The starting design was a 69-residue minibinder set against 6,7-dimethyl-8-ribityllumazine synthase, an enzyme of riboflavin biosynthesis. Every structure described here, and every gain, loss or tie, was computed rather than measured.

Target sequence: MGKGIDLTAVDGTGLRIGLIKTRWNAHITDSLFTRCKDALIDSNIREEDIVVIEVPGAYELPLAAKHLIDTGKVDAVIPLGCLIKGETMHFEYIAEAITQGIMRLNLDTGIPVVFGVLTVFTEEQAIVRSTDDHNHGYEWGITAVEMALLRHSK

Starting binder sequence: SPDWEEVYSAAVMTYMVYYNAGVDGAIETLRKYLEQFDEDTRKALVELMIRFAKKFGLDEKLLKFAEEQ

The two are predicted to dock like this:
């Protein structure tokens, strides 16, 4: 429990998952993406069933997620981004706007859209959350599989 | 100060559960987060959940739960 949660891969056979990479802060988001993909593979998702697209930054994530959902070819979407307070003048407003966009997609479509966006005060925090056993990307991958399965079991 | 990643992630998760398991599941999910978080993060999540429940017109049971926290 607590920090350093043990995550057990689930059986996601047959699921199709969309991953969205951001180019902004690529040294962080590439690491999140790698571990997120590891979680999907550990959950028995075939690599050909993982749709990957790339956008400039976190601001583009809600629209990109909507585009993937609109294809009708994904069971969940994981937008991956990193917002660090010192990089934007209105960090709090931008982080909340992205969150609201992602929430609206969940409510409007029923397709799980995981909040794969680090929202931190320092680059050091971002590195910690994207390195080794503390890489949040893995748990976001597991979450997407679990929520996609929950949706199918209704 | 709040851990904003945890705040926003918990909010999105609560709404994913709301859609898939209904308002009682969402309340259970939100309760578990509020029990785990430090005071600043808990307060930020409560405030966010109240604003969003009103904005999205969600079940009054969820709004009432958040307002009582």
């Amino acid at each position: 429990m607590g920090k350093g949660i043990d995550l057990t891969a689930v059986d996601g056979t047959g699921l199709r998952i969309g991953l969205i990479k951001t180019r902004w802060n690529a040294h962080i988001t590439d690491s999140l993406f790698t571990r997120c993909k590891d979680a999907l593979i550990d959950s028995n998702i075939r690599e050909e069933d993982i749709v990957v697209i790339e956008v400039p930054g976190a601001y583009e994530l809600p629209l990109a997620a909507k585009h993937l959902i609109d294809t009708g070819k994904v069971d969940a979407v994981i937008p991956l981004g990193c917002l660090i307070k010192g990089e934007t003048m209105h960090f709090e407003y931008i982080a909340e706007a992205i969150t609201q966009g992602i929430m609206r997609l969940n409510l409007d479509t029923g397709i799980p859209v995981v909040f794969g966006v680090l929202t931190v005060f320092t680059e050091e925090q971002a590195i910690v959350r994207s390195t080794d056993d503390h890489n949040h990307g893995y748990e976001w991958g597991i979450t997407a599989v679990e929520m996609a399965l929950l949706r199918h079991s209704k | 100060s709040p851990d904003w990643e945890e705040v926003y992630s918990a909010a999105v998760m609560t709404y994913m559960v709301y859609y898939n398991a209904g308002v009682d599941g969402a309340i259970e999910t939100l309760r578990k987060y509020l029990e785990q978080f430090d005071e600043d993060t808990r307060k930020a999540l409560v405030e966010l959940m109240i604003r969003f429940a009103k904005k999205f017109g969600l079940d009054e049971k969820l709004l009432k739960f958040a307002e009582e926290q």

The binder's first helix made most of the interface. Near its beginning, Asp3 and Glu5 formed salt bridges with target Arg129, and further along, Tyr8, Val12, Tyr15 and Met16 covered a largely nonpolar target surface including Met103, Leu107 and Phe115. The third helix lay alongside, meeting the target from Glu96 to Leu107. Each candidate was made from, and compared with, the best design so far, called the template.

Tyr19Ala shortened a side chain late in the binder's first helix, where the tyrosine lay against target Leu107 and Gly110. The substitution made the binder bind far better in the prediction, and it entered the template. Alanine gave up those contacts but kept a backbone hydrogen bond to target Lys154. Binder Met16 now reached target Val114, while binder Asn20 left target Leu150 and hydrogen-bonded to the Gly110 backbone. The ring may have kept its neighbours from settling.

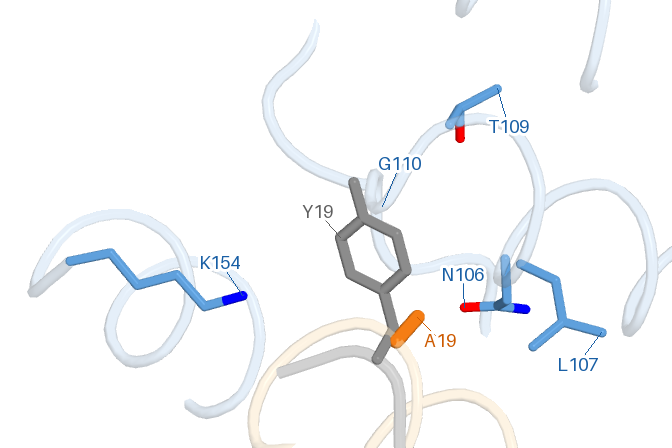
Tyr19Ala is shown near target Leu107, Gly110 and Lys154, with the old side chain gray, the new one orange and target residues blue. Each close-up shows one of several predicted models, with close polar atoms joined by dashes; the text follows the consensus of the predictions, so the two can differ.

Arg51Tyr replaced a third-helix arginine that formed a salt bridge with target Glu96. Once it was introduced, the design became a weaker predicted binder, and the template stood. Tyrosine only grazed Glu96, and binder Phe52 lost its contact there too. A neutral ring was probably a poor substitute for a positive charge facing a carboxylate.

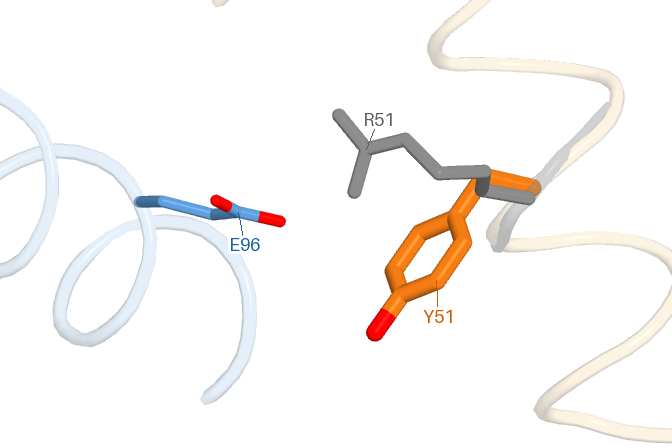
Arg51Tyr is shown beside target Glu96.

Lys55Arg altered another third-helix residue, which rested against target Gln100. Predicted affinity did not depart appreciably from the template's, so lysine stayed. Arginine kept the contact and added a hydrogen bond to Gln100, perhaps worth little because surface polar groups also bond well to water.

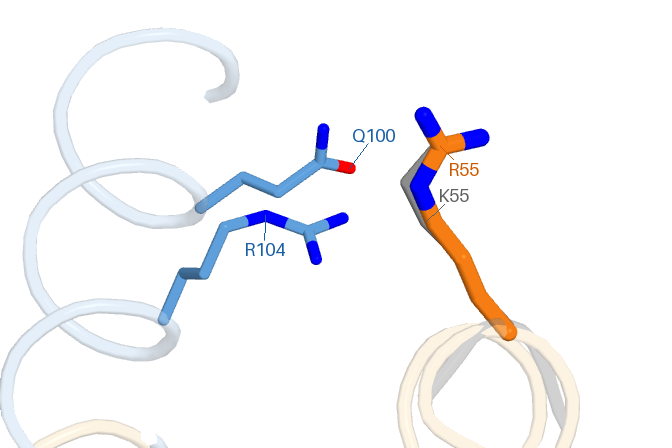
Lys55Arg is shown with target Gln100 and Arg104.

Tyr8Arg exchanged a first-helix ring that touched target Ala95, Glu96, Thr99, Phe115 and Thr119. The candidate was predicted to bind about as well as the template and was not kept. Arginine held all those contacts except Glu96 and hydrogen-bonded to Thr119, while binder Glu5 lost a backbone hydrogen bond to that threonine. Its long chain and flat guanidinium group may have stood in for the ring.

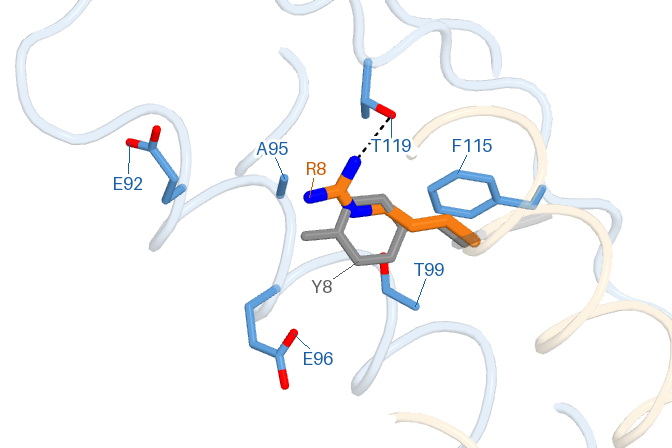
Tyr8Arg is shown among target Ala95, Glu96, Thr99, Phe115 and Thr119.

Asn20Leu came at the end of the first helix, where asparagine touched target Arg151 and made hydrogen bonds involving target Gly110 and Lys154. With it, the design became a tighter binder in the model and the new template. Leucine gave up those bonds and settled against target Met147, Leu150 and Arg151. Their nonpolar portions plausibly suited a hydrocarbon side chain, at least in this template.

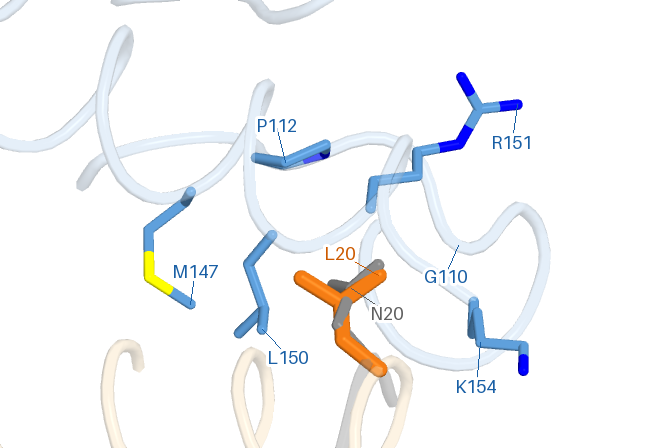
Asn20Leu is shown with target Gly110, Met147, Leu150 and Arg151.

Leu58Asn put a polar amide in the loop after the third helix, where leucine leaned on target Leu107. Computed affinity stayed level, and the template was unchanged. Asparagine made no lasting contact with the target, while binder Met13 picked up target Thr143. The loop's contact therefore seemed to contribute little.

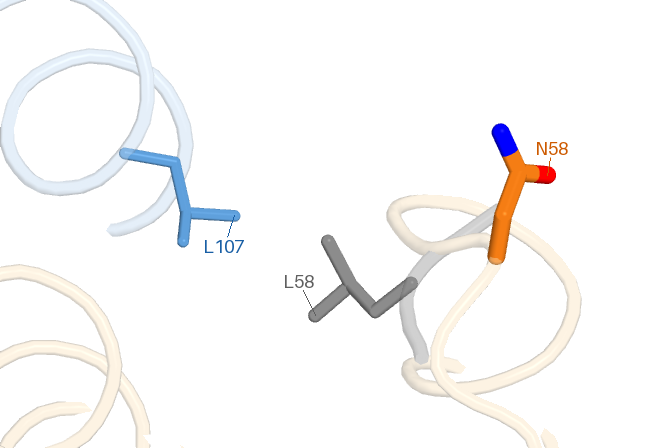
Leu58Asn is shown beside target Leu107.

Met13Leu changed a residue midway along the first helix that met target Met147. It made little difference to predicted binding and was set aside. Leucine touched the same methionine, suggesting that either nonpolar chain would serve.

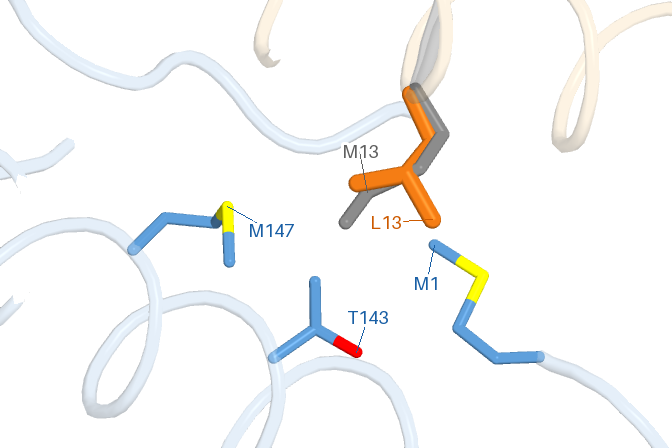
Met13Leu is shown with target Met1, Thr143 and Met147.

Tyr15Val removed a first-helix ring lying over target Met103 and Leu107. Once valine was in place, the design became a tighter predicted binder, and the substitution was carried forward. Valine touched the same residues, so the contacts alone did not explain the gain. A compact hydrophobic group may simply have fitted this patch more easily.

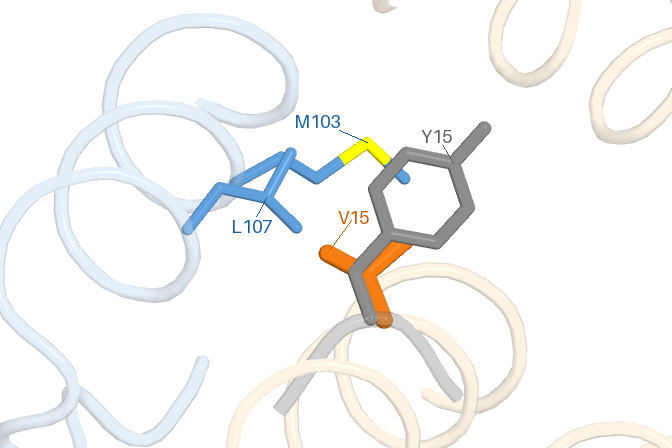
Tyr15Val is shown against target Met103 and Leu107.

Ser9Gln lengthened a first-helix residue that only brushed target Phe115. Modelled affinity was much the same as the template's, and serine remained. Glutamine hydrogen-bonded to the Phe115 backbone and to target Trp140, also resting against that ring, and binder Ala19 gained target Asn106. However, binder Glu5, Tyr8 and Val12 lost interactions with target Thr119, Glu96 and Ile102, respectively, so gains and losses may have cancelled.

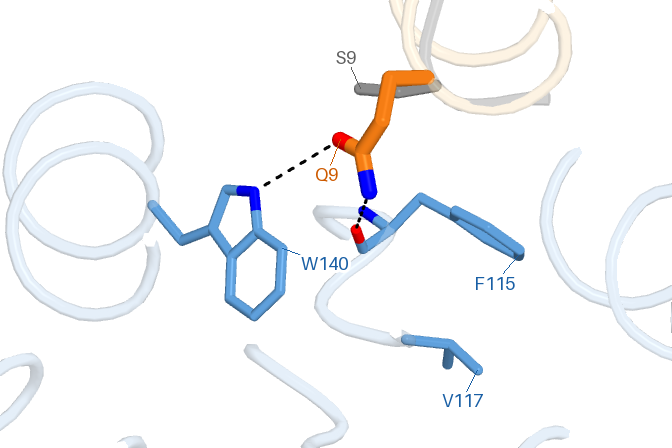
Ser9Gln is shown with target Phe115, Val117 and Trp140.

Ala11Trp placed an indole on the first helix, where alanine had scarcely reached target Met103. This made the binder bind far worse in the prediction, and it was dropped. Tryptophan did press against Met103, but binder Lys55 lost target Gln100 and binder Phe56 lost target Leu107. Its bulk probably disturbed the seating of the third helix.

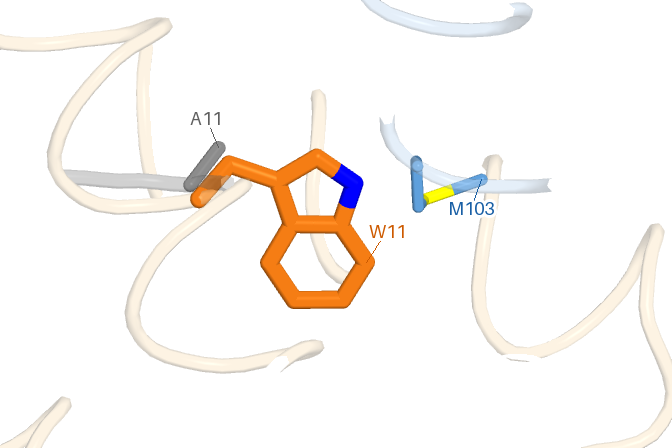
Ala11Trp is shown beside target Met103.

Met13Ile put a branched side chain where the binder's methionine touched target Thr143 and Met147. The design became neither a tighter nor a weaker predicted binder, and methionine was retained. Isoleucine only skimmed Thr143, while binder Leu20 gained target Gly110. Close packing at position 13 appeared dispensable.

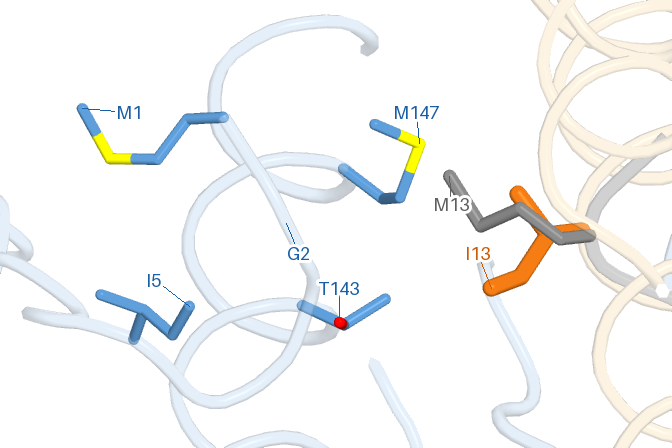
Met13Ile is shown near target Met1, Thr143 and Met147.

Tyr8Met swapped a flexible chain for the binder ring that spanned target Ala95, Glu96, Thr99, Phe115 and Thr119. Predicted affinity declined from the template, which kept its tyrosine. Methionine held only Thr99 and Phe115, and binder Val12 lost target Ile102, although binder Leu20 gained target Pro112. Unlike tyrosine and arginine, methionine apparently covered too little of this broad, partly polar site.

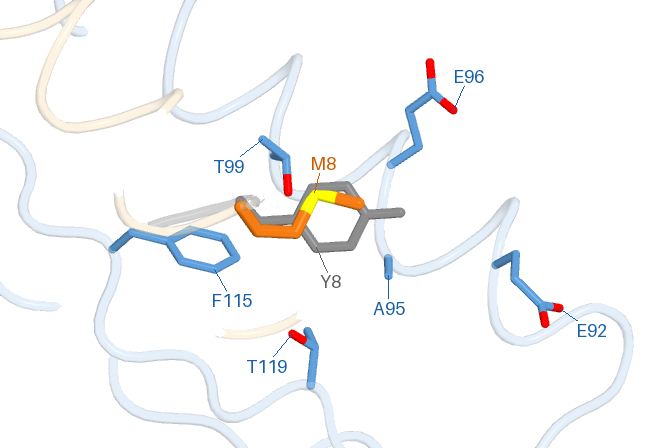
Tyr8Met is shown among target Ala95, Glu96, Thr99, Phe115 and Thr119.

Leu20Asn restored the original amide where the binder's leucine met target Met147, Leu150 and Arg151. The candidate was computed to bind about the same, so leucine stayed. Asparagine kept Met147 and regained the hydrogen bond to the target's Gly110 backbone. Binder Val17 also reached Met147, while binder Phe56 lost target Gln100. Leucine's earlier advantage was thus not mirrored on reversal. The template had since acquired Val15, so context may have mattered, but the contacts did not settle the question.

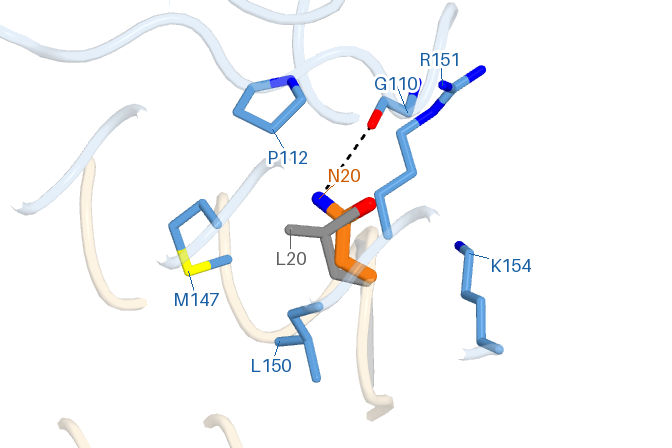
Leu20Asn is shown with target Gly110, Met147, Leu150 and Arg151.

Glu5Phe replaced an early first-helix glutamate that formed a salt bridge with target Arg129, hydrogen-bonded to target His136 and Thr119, and touched target Leu118. With phenylalanine, the modelled binder became neither tighter nor weaker, and the template stood. The ring lay against target Val117, Leu118, Arg129, His136 and Trp140, and a backbone hydrogen bond to Thr119 survived. Binder Val12 and Phe56 lost target Ile102 and Gln100, respectively. Broader packing seemed to offset the lost interactions.

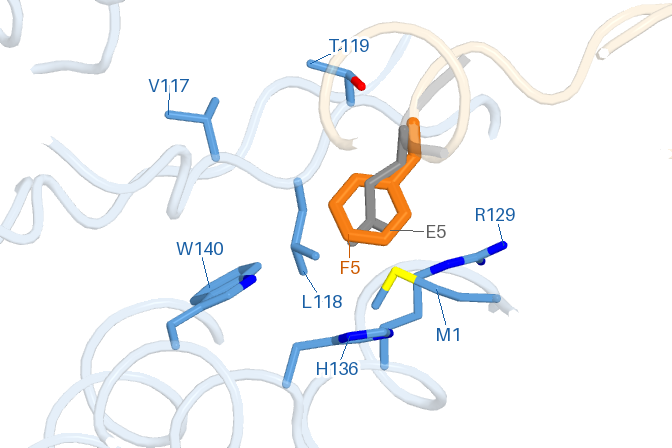
Glu5Phe is shown with target Val117, Leu118, Thr119, Arg129, His136 and Trp140.

Ala11Ser added a hydroxyl to the binder alanine at the fringe of target Met103. Expected affinity showed no real departure from the template, and alanine was kept. Serine made only glancing contact with target Thr99 and Met103, and binder Tyr8 lost target Glu96. Set beside the tryptophan result, this suggested that size mattered more here than polarity.

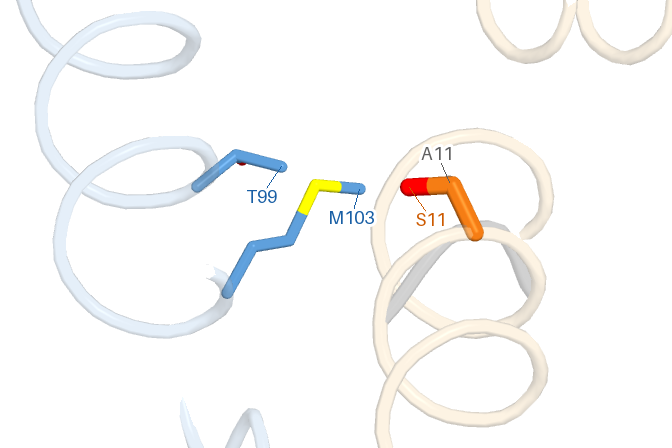
Ala11Ser is shown near target Thr99 and Met103.

Met13Phe brought a ring to the binder position facing target Thr143 and Met147. It left predicted binding about the same and was not adopted. Phenylalanine kept both contacts, while binder Leu20 reached target Gly110 and binder Tyr33 reached target Lys3. The position seemed indifferent to shape among the hydrophobic residues tried.

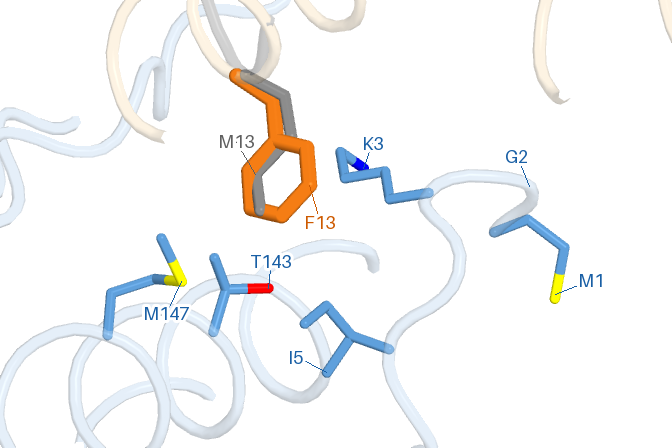
Met13Phe is shown with target Lys3, Thr143 and Met147.

Tyr8Lys introduced a flexible amine in place of the binder ring contacting target Ala95, Glu96, Thr99, Phe115 and Thr119. The design became a far weaker predicted binder and was discarded. It could not be placed reliably on the target, so no new contacts could be read. Since arginine was tolerated, positive charge alone was an unlikely cause. Lysine, like methionine, lacks the flat, polar group that tyrosine and arginine share, and its concentrated charge may also be costlier to bury.

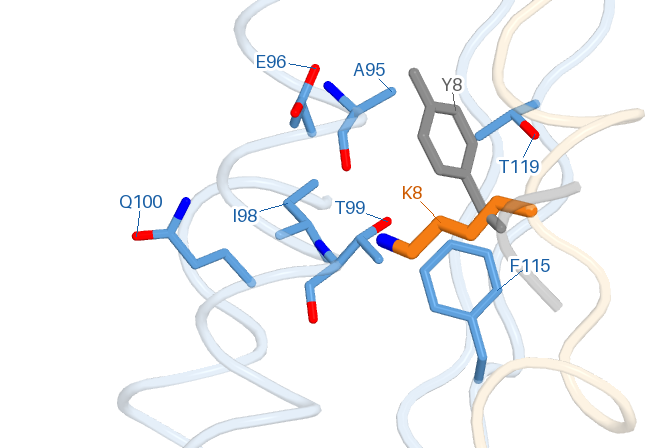
Tyr8Lys is shown laid onto the template's pose, near target Ala95, Glu96, Thr99, Phe115 and Thr119.

The best design of the series was Tyr15Val/Tyr19Ala/Asn20Leu. It was predicted to bind far better than the start, and its interface was modelled with confidence.

Final binder sequence: SPDWEEVYSAAVMTVMVYALAGVDGAIETLRKYLEQFDEDTRKALVELMIRFAKKFGLDEKLLKFAEEQ

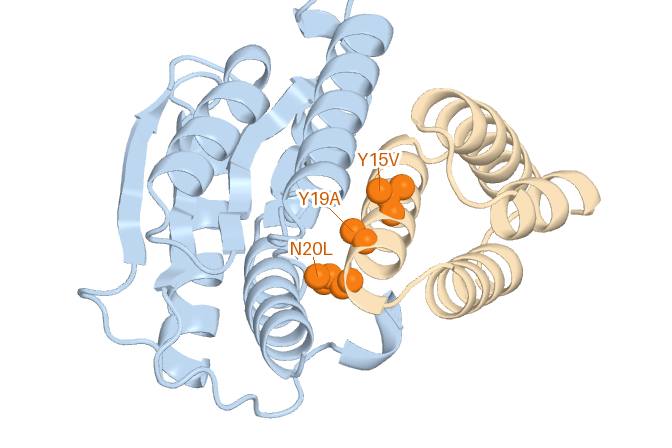
The final complex is shown with the target pale blue, the binder pale orange and the Tyr15Val/Tyr19Ala/Asn20Leu side chains as orange spheres.

Overall, the predictions favored a first helix with compact nonpolar residues at binder positions 15 and 19, facing the target's Met103 and Leu107 patch. Position 8 called for a long side chain with a flat, polar end, tyrosine or arginine, reaching target Ala95 as well as Thr119. Leucine at position 20 suited target Met147 and Leu150, though asparagine matched it in the later template. Position 11 did best kept small, and position 51 favored arginine over tyrosine opposite target Glu96. Binder Val12, Met16, Phe52 and Phe56 supplied much of the remaining packing but were never varied.

Binder positions 5, 9, 13, 55 and 58 accepted the substitutions tried without predicted benefit, even when new contacts appeared. What the predictions disfavored was tyrosine at 15 or 19, tryptophan at 11, methionine or lysine at 8, and trading the salt bridge at 51 for a neutral ring.